Scientist: The target is a DUF1307 domain-containing protein from Breznakia, and the site is a largely helical patch of its surface.

The target sequence is: MKKTIIGLLLCLILVGCSGSSNKTVCTFSKGSDSYEITITEDREKIGHVNYTITSVDEQYKDLKEDDVKSFETLMQQQVDGKKGIEIEVDAKDDALSITFKLDIQKLDTIPDVLLNSGKSLDELKVMTVKDFKKTLENEGATCK

The starting nanobody, numbered sequentially along its chain, is: EVQLVESGGGLVQAGGSLRLSCVASGISASLDGAAWYRQPPGNERDWVATIFDESIRYADSVKGRFTVSRDNAKNTLYLQMNSLEPEDTATYYCWDFISDIWGQGTLVTVSS

Predicted complex (target, then binder):
Amino acid sequence: MKKTIIGLLLCLILVGCSGSSNKTVCTFSKGSDSYEITITEDREKIGHVNYTITSVDEQYKDLKEDDVKSFETLMQQQVDGKKGIEIEVDAKDDALSITFKLDIQKLDTIPDVLLNSGKSLDELKVMTVKDFKKTLENEGATCK
Amino acid sequence: EVQLVESGGGLVQAGGSLRLSCVASGISASLDGAAWYRQPPGNERDWVATIFDESIRYADSVKGRFTVSRDNAKNTLYLQMNSLEPEDTATYYCWDFISDIWGQGTLVTVSS
């Protein structure tokens, strides 16, 4: 009996699986900085955006883990009280990467990394991933 | 608006010392994360030193000769430069990398 109920429940769970998830990755460079923007779709709208800026400089060579954590804390403090924004910092070799993890539908303010998009917050919440991809391509990104 | 003003540059003979100051002004100026960079004549800007929370790090070329310190009460970052060499000749810049603000620079000339 228990195995039969579990089997039916597993089938119902599998049949009720979520819809497809799409991922678009856009990249571009300015000077010694490189940008990677990962866009996840939520029912044709923008769900999440991971906006990563990677900078290469001698000052980032051999950073201690405690320094990276301290910098992450200071960066996070700049967005304290704002919804839908989380910051991660990573260091490798002579490169520092700052990732802005954006839940677009939860945003209550436009993140600085999206200010140049020319889009209002209301526009970002209703636009398609296709339109956002085109906006980035018009700014010089290569998207896949 | 945050502003950074460097001072203390000048002409010094090799083996001499100078102390540079970077004064931050404005409501959000804190210098919690700041750096010294230098631009030698005709060259690109090079990293010198960083102060970040309690951590201080130096470029290999200045390690043991230069010292960074901070006076939070005065919103001032210092660069003490000892045992100066002609290769240290540059315009020195202060950078608040939390707010992404640069100073206007102060020229240091080290004569042989």

Colleague: All the structures and binding changes here are computed predictions, not measurements.

Scientist: We begin with W95A in CDR3, where the binder's Trp95 only grazes target Gln59 and Tyr60. What does it do to affinity?

Colleague: Predicted affinity holds steady, so the starting design remains our template, the best so far. Ala95 makes no lasting contact and the pose shifts, suggesting the indole contributes little.

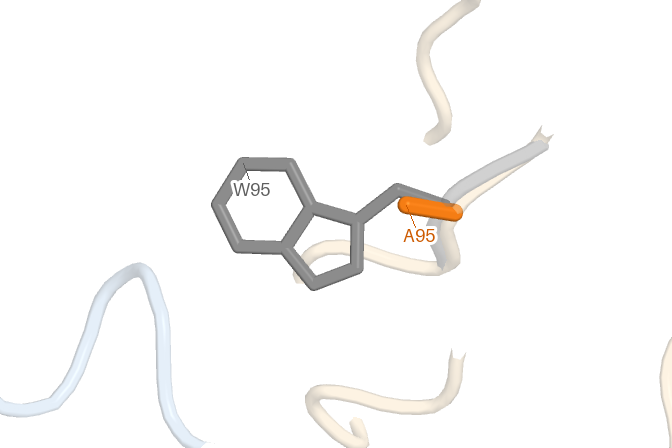
W95A, with the old binder overlaid on the new pose, shows the old side chain in gray and the new in orange; target residues, blue in close-ups, are too distant to appear. Only one of the repeated predictions is pictured each time, with dashes for its possible hydrogen bonds; the text follows the consensus of the predictions, so the two can differ.

Scientist: Assume F52H replaces the CDR2 ring lying against target Asp67, Ser70, Phe71 and Leu74. Is binding predicted to drop?

Colleague: Yes, sharply. No reliable pose emerges. Polar histidine probably suits the greasy Phe71 and Leu74 surface poorly.

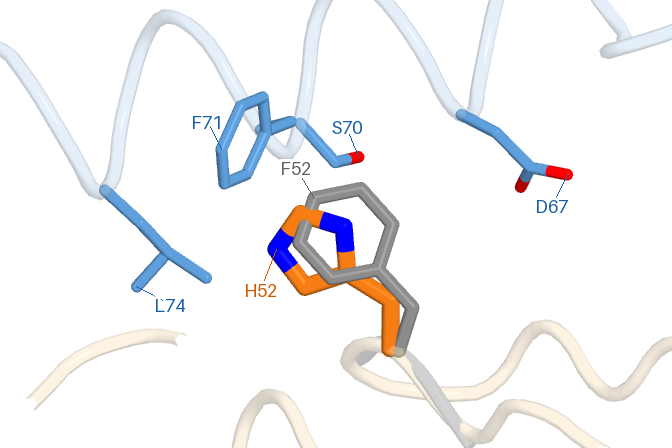
F52H is overlaid on the earlier pose beside target Asp67, Ser70, Phe71 and Leu74.

Scientist: CDR2's Arg57 hydrogen-bonds to the target backbone at Gln59 and Lys61 and rests on Leu63. True or false: R57Q binds about as well as the template?

Colleague: False; predicted binding is far worse, with no dependable pose. Glutamine may lack the reach or charge to hold those contacts.

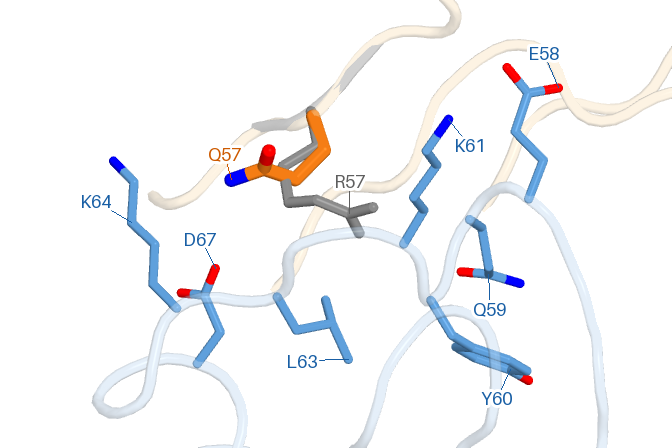
R57Q is overlaid on the earlier pose near target Gln59, Lys61, Leu63 and Asp67.

Scientist: CDR2's Ser55 hydrogen-bonds to target Asp67. Does S55D improve recognition?

Colleague: No, predicted recognition worsens. The pose is uncertain, but a carboxylate beside Asp67 would likely turn a hydrogen bond into repulsion.

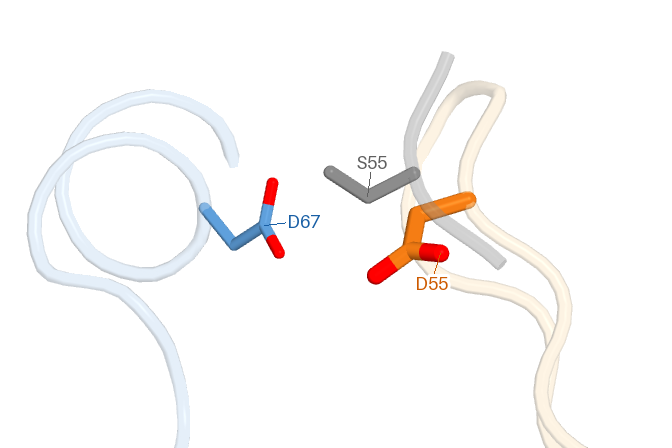
S55D appears with target Asp67.

Scientist: Thr50, also in CDR2, hydrogen-bonds to target Gln59. What does T50K do to affinity?

Colleague: It lowers predicted affinity, and the binder cannot be placed reliably. Long, charged lysine probably fits badly where a short hydroxyl side chain serves.

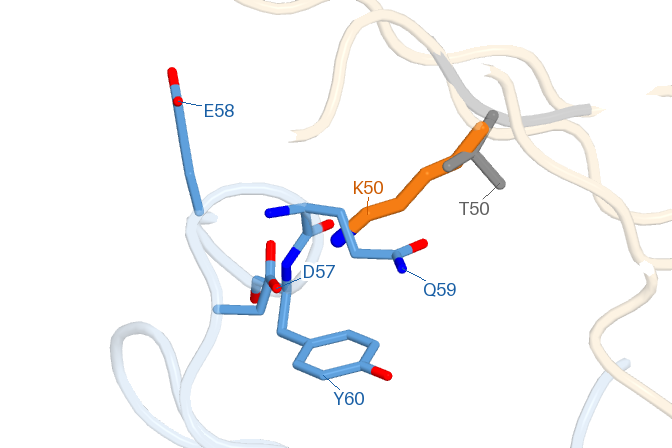
T50K is overlaid on the earlier pose beside target Asp57, Glu58, Gln59 and Tyr60.

Scientist: Suppose I56L replaces CDR2's Ile56, which has no stable target contact. Is binding predicted to drop?

Colleague: No, it's predicted to rise, and I56L joins the template. Leu56 has no stable contact either, so the contacts don't explain the gain.

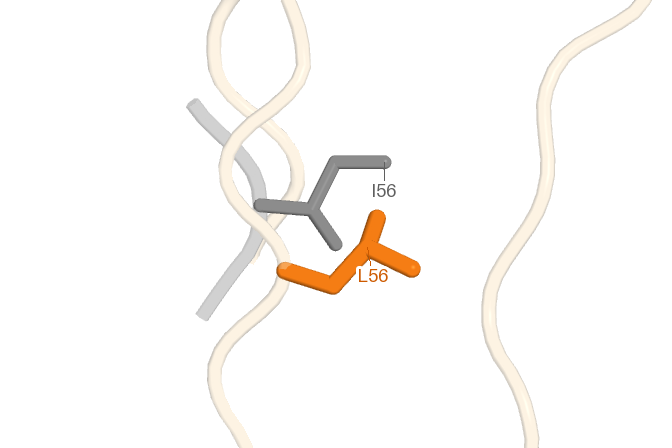
I56L is shown with no target residue near enough to draw.

Scientist: CDR3's Phe97 sits against target Phe71. My claim is that F97Q and the template bind about equally. True?

Colleague: True in the prediction, so Phe97 stays. Gln97 hydrogen-bonds to target Tyr60, and binder Asp32 gains contact with target Leu74, perhaps offsetting the lost ring.

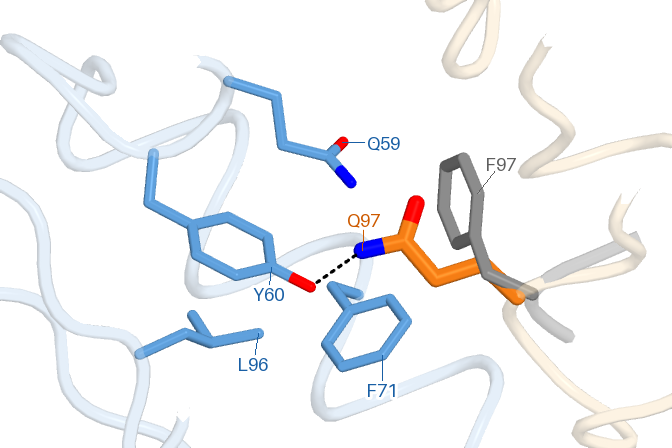
F97Q appears with target Gln59, Tyr60, Phe71 and Leu96.

Scientist: Back to binder Ser55 and its bond to target Asp67. Does S55E improve recognition?

Colleague: No, it's expected to worsen, again without a trustworthy pose. Both acids fare badly despite their different lengths, which supports repulsion from Asp67.

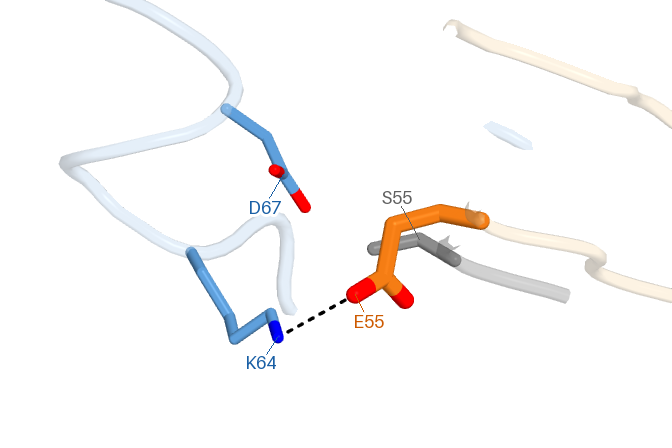
S55E appears with target Lys64 and Asp67.

Scientist: What does F97N do to affinity, replacing the ring that meets target Phe71?

Colleague: It lowers computed affinity. Asn97 only brushes target Tyr60, Phe71 and Met75, and the backbone of binder Asp60 loses a hydrogen bond to target Glu58. Asparagine seems too short for glutamine's compensating bond.

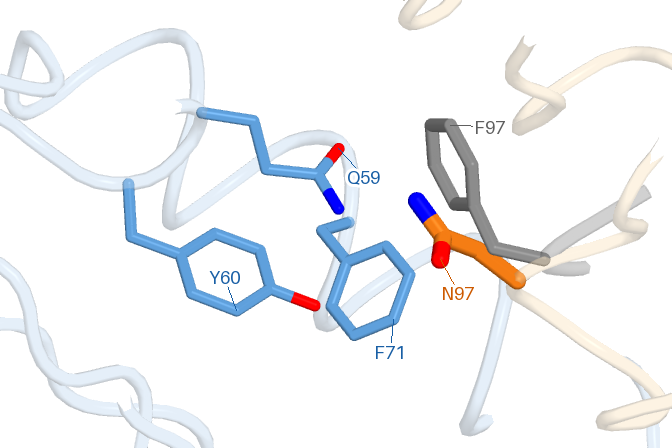
F97N appears with target Gln59, Tyr60 and Phe71.

Scientist: Assume F97M at that same contact with target Phe71. Is binding predicted to drop?

Colleague: No, it's predicted to stay level, and the template is unchanged. Met97 still meets Phe71, so a flexible hydrophobic chain apparently can stand in for the ring.

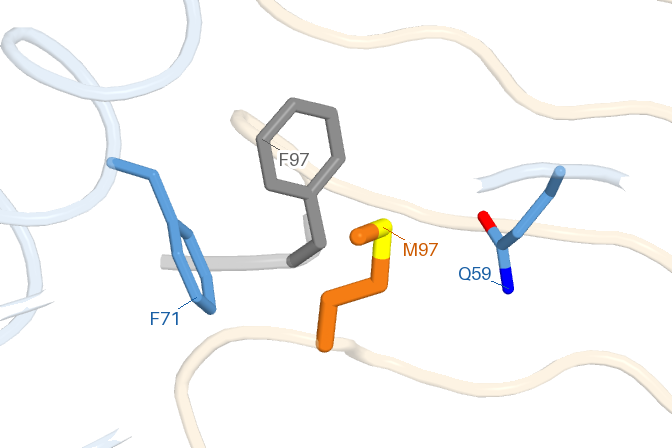
F97M appears with target Gln59 and Phe71.

Scientist: F97Y adds a hydroxyl to the ring facing target Phe71. True or false: binding is about equal?

Colleague: False; modelled binding is worse. Tyr97 keeps the contact, but the pose shifts. Binder Arg57 gains a salt bridge to target Asp67, while contacts with target Asp57, Glu58 and Ser70 are lost. Accommodating the hydroxyl may displace the binder.

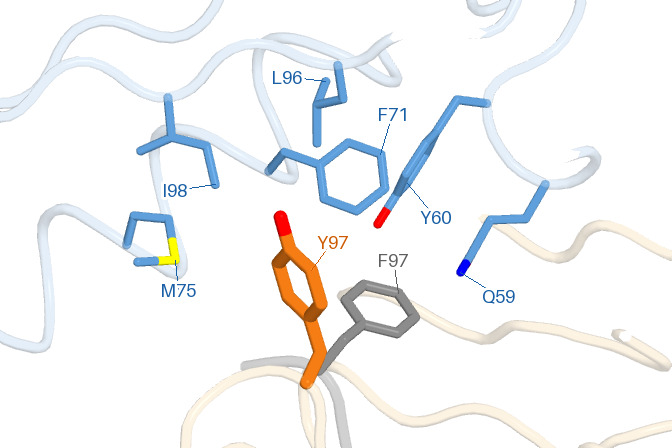
F97Y appears with target Tyr60, Phe71, Met75, Leu96 and Ile98.

Scientist: The binder's Ile98, in CDR3, touches target Phe71 and Leu74. Does I98L improve recognition?

Colleague: Yes, predicted recognition improves, and I98L joins I56L in the template. Leu98 lies against target Leu74 and Gln78, while binder Phe97 gains target Met75 and binder Trp95 gains target Lys3. Some contacts elsewhere go, but moving the side chain's branch point probably seats CDR3 better on the helix.

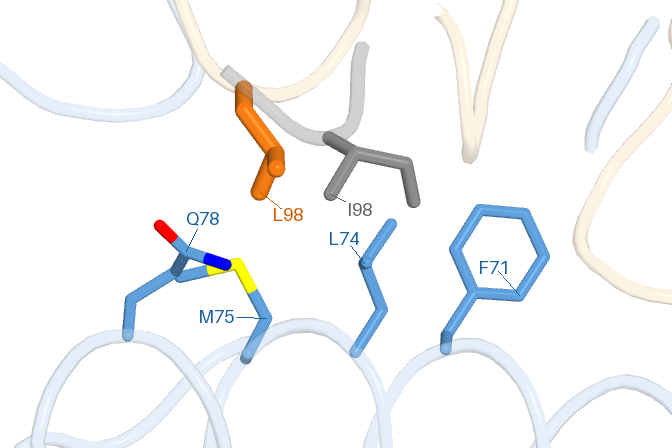
I98L appears with target Phe71, Leu74, Met75 and Gln78.

Scientist: Binder Phe97 now contacts the target's Phe71, Met75, Leu96 and Ile98. What does F97Q do in this round?

Colleague: It lowers predicted affinity. Gln97 bonds to target Tyr60 and touches Phe71, but that presumably cannot replace the ring's broader hydrophobic contact. A change that is neutral on one template can be costly on another.

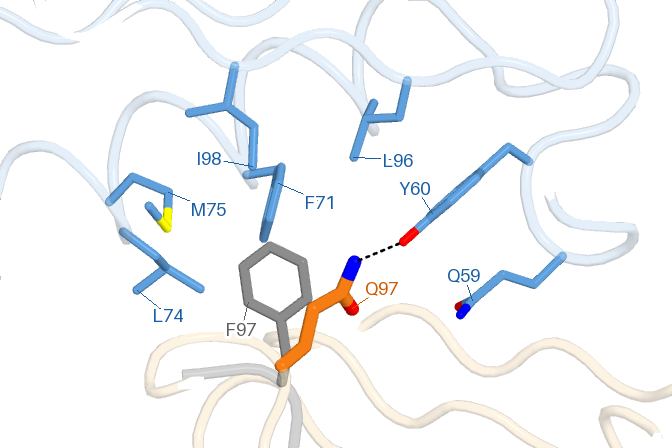
F97Q appears with target Tyr60, Phe71, Met75, Leu96 and Ile98.

Scientist: Suppose L98G removes the side chain resting on target Leu74 and Gln78. Is binding predicted to drop?

Colleague: Yes, it's predicted to drop. Gly98 merely skims Gln78, and binder Trp95 loses target Lys3. Lost packing and a floppier loop are plausible causes.

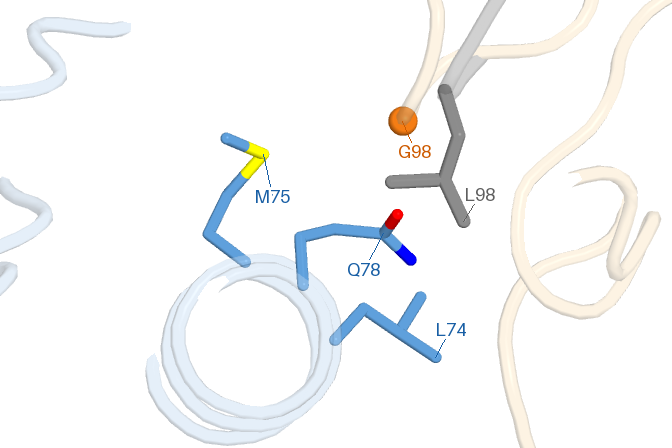
L98G appears with target Leu74, Met75 and Gln78.

Scientist: CDR2's Asp53 has no persistent target contact. Is it true that D53I binds about as well as the template?

Colleague: Yes, they're predicted to be about equal, so Asp53 stays. Ile53 reaches target Asp67, Ser70 and Phe71, and binder Phe52 gains contacts too. Losses elsewhere, including binder Tyr37's hydrogen bond to target Asp57, may cancel those gains.

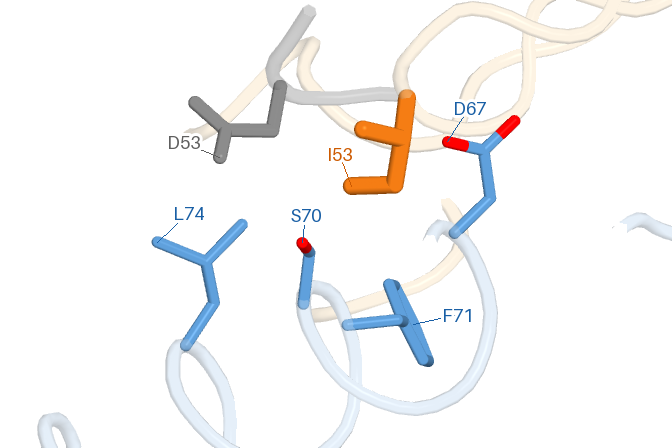
D53I appears with target Asp67, Ser70, Phe71 and Leu74.

Scientist: Binder Phe52 currently covers target Ser70, Phe71 and Leu74. Does F52V improve recognition?

Colleague: Yes, predicted recognition improves greatly, and F52V enters the template. Val52 keeps those partners, binder Asp53 reaches target Ser70, and binder Arg57 meets target Asp67. Arg57's bond to target Lys61 goes, as does binder Asp32's contact with Leu74. A smaller side chain may let CDR2 settle closer, and the histidine result suggests it should stay nonpolar.

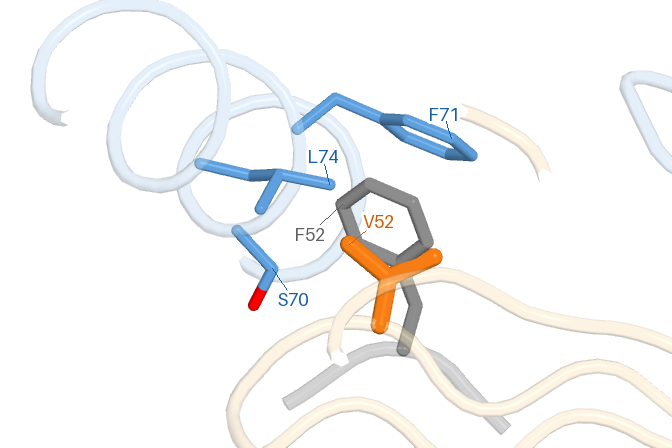
F52V appears with target Ser70, Phe71 and Leu74.

Scientist: Binder Arg57 now bonds to the target's Gln59 backbone and lies along Leu63 and Asp67. What does R57L do to affinity?

Colleague: Predicted affinity falls steeply. Leu57 touches target Gln59 and Tyr60 in a shifted pose. Binder Glu54 gains a salt bridge to target Lys64, but binder Asp53 nears the like-charged Asp67, and framework Tyr37 loses its bonds to target Asp57 and Gln59. Taken with R57Q, this suggests arginine's length and charged, hydrogen-bonding tip anchor the pose.

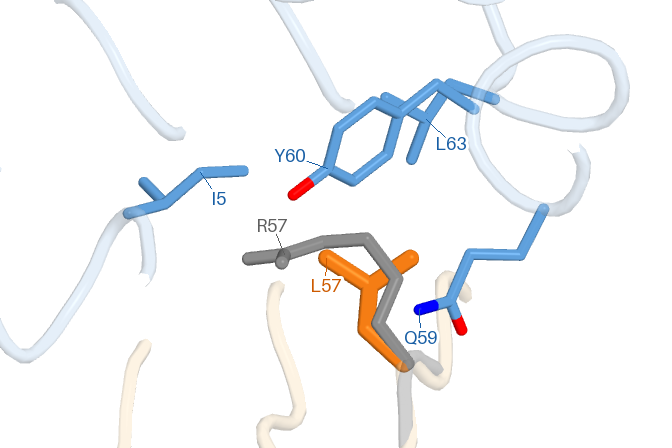
R57L, with the old binder overlaid on the new pose, appears with target Ile5, Gln59, Tyr60 and Leu63.

Scientist: Which design comes out best overall?

Colleague: The one carrying F52V, I56L and I98L. It is predicted to bind far better than the start, with a confidently modelled interface.

Its sequence is: EVQLVESGGGLVQAGGSLRLSCVASGISASLDGAAWYRQPPGNERDWVATIVDESLRYADSVKGRFTVSRDNAKNTLYLQMNSLEPEDTATYYCWDFLSDIWGQGTLVTVSS

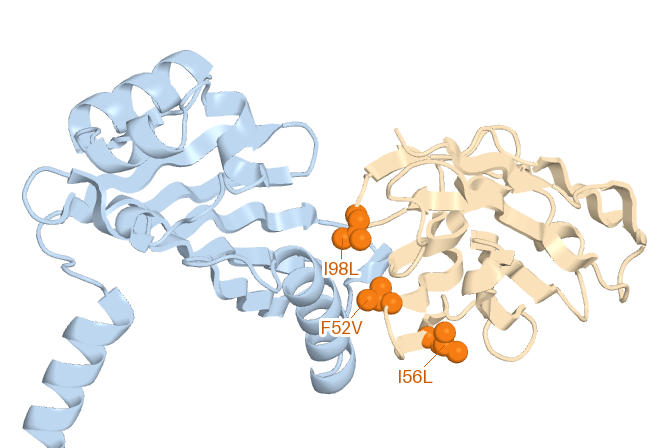
The final complex shows the target in pale blue and the binder in pale orange, with side chains changed from the start as orange spheres.

Scientist: So what does this target want from a binder?

Colleague: The predictions favor well-fitted nonpolar side chains against the target helix bearing Phe71, Leu74 and Met75. On the binder, that means compact Val52, Leu98 and Phe97, for which methionine serves equally on an earlier template. Leu56 is favored too, for reasons unclear.

Beside that patch, they favor keeping the binder's hydrogen bonds: Arg57 to the target's Gln59 backbone, Thr50 to Gln59 and Ser55 to Asp67. Framework Tyr37 and Trp47 also hold the target's Asp57 to Gln59 stretch, though neither is varied.

They argue against lysine at binder position 50, histidine at 52, acids at 55, glutamine or leucine at 57 and glycine at 98. At 97, they disfavor asparagine, tyrosine and, once Leu98 is present, glutamine.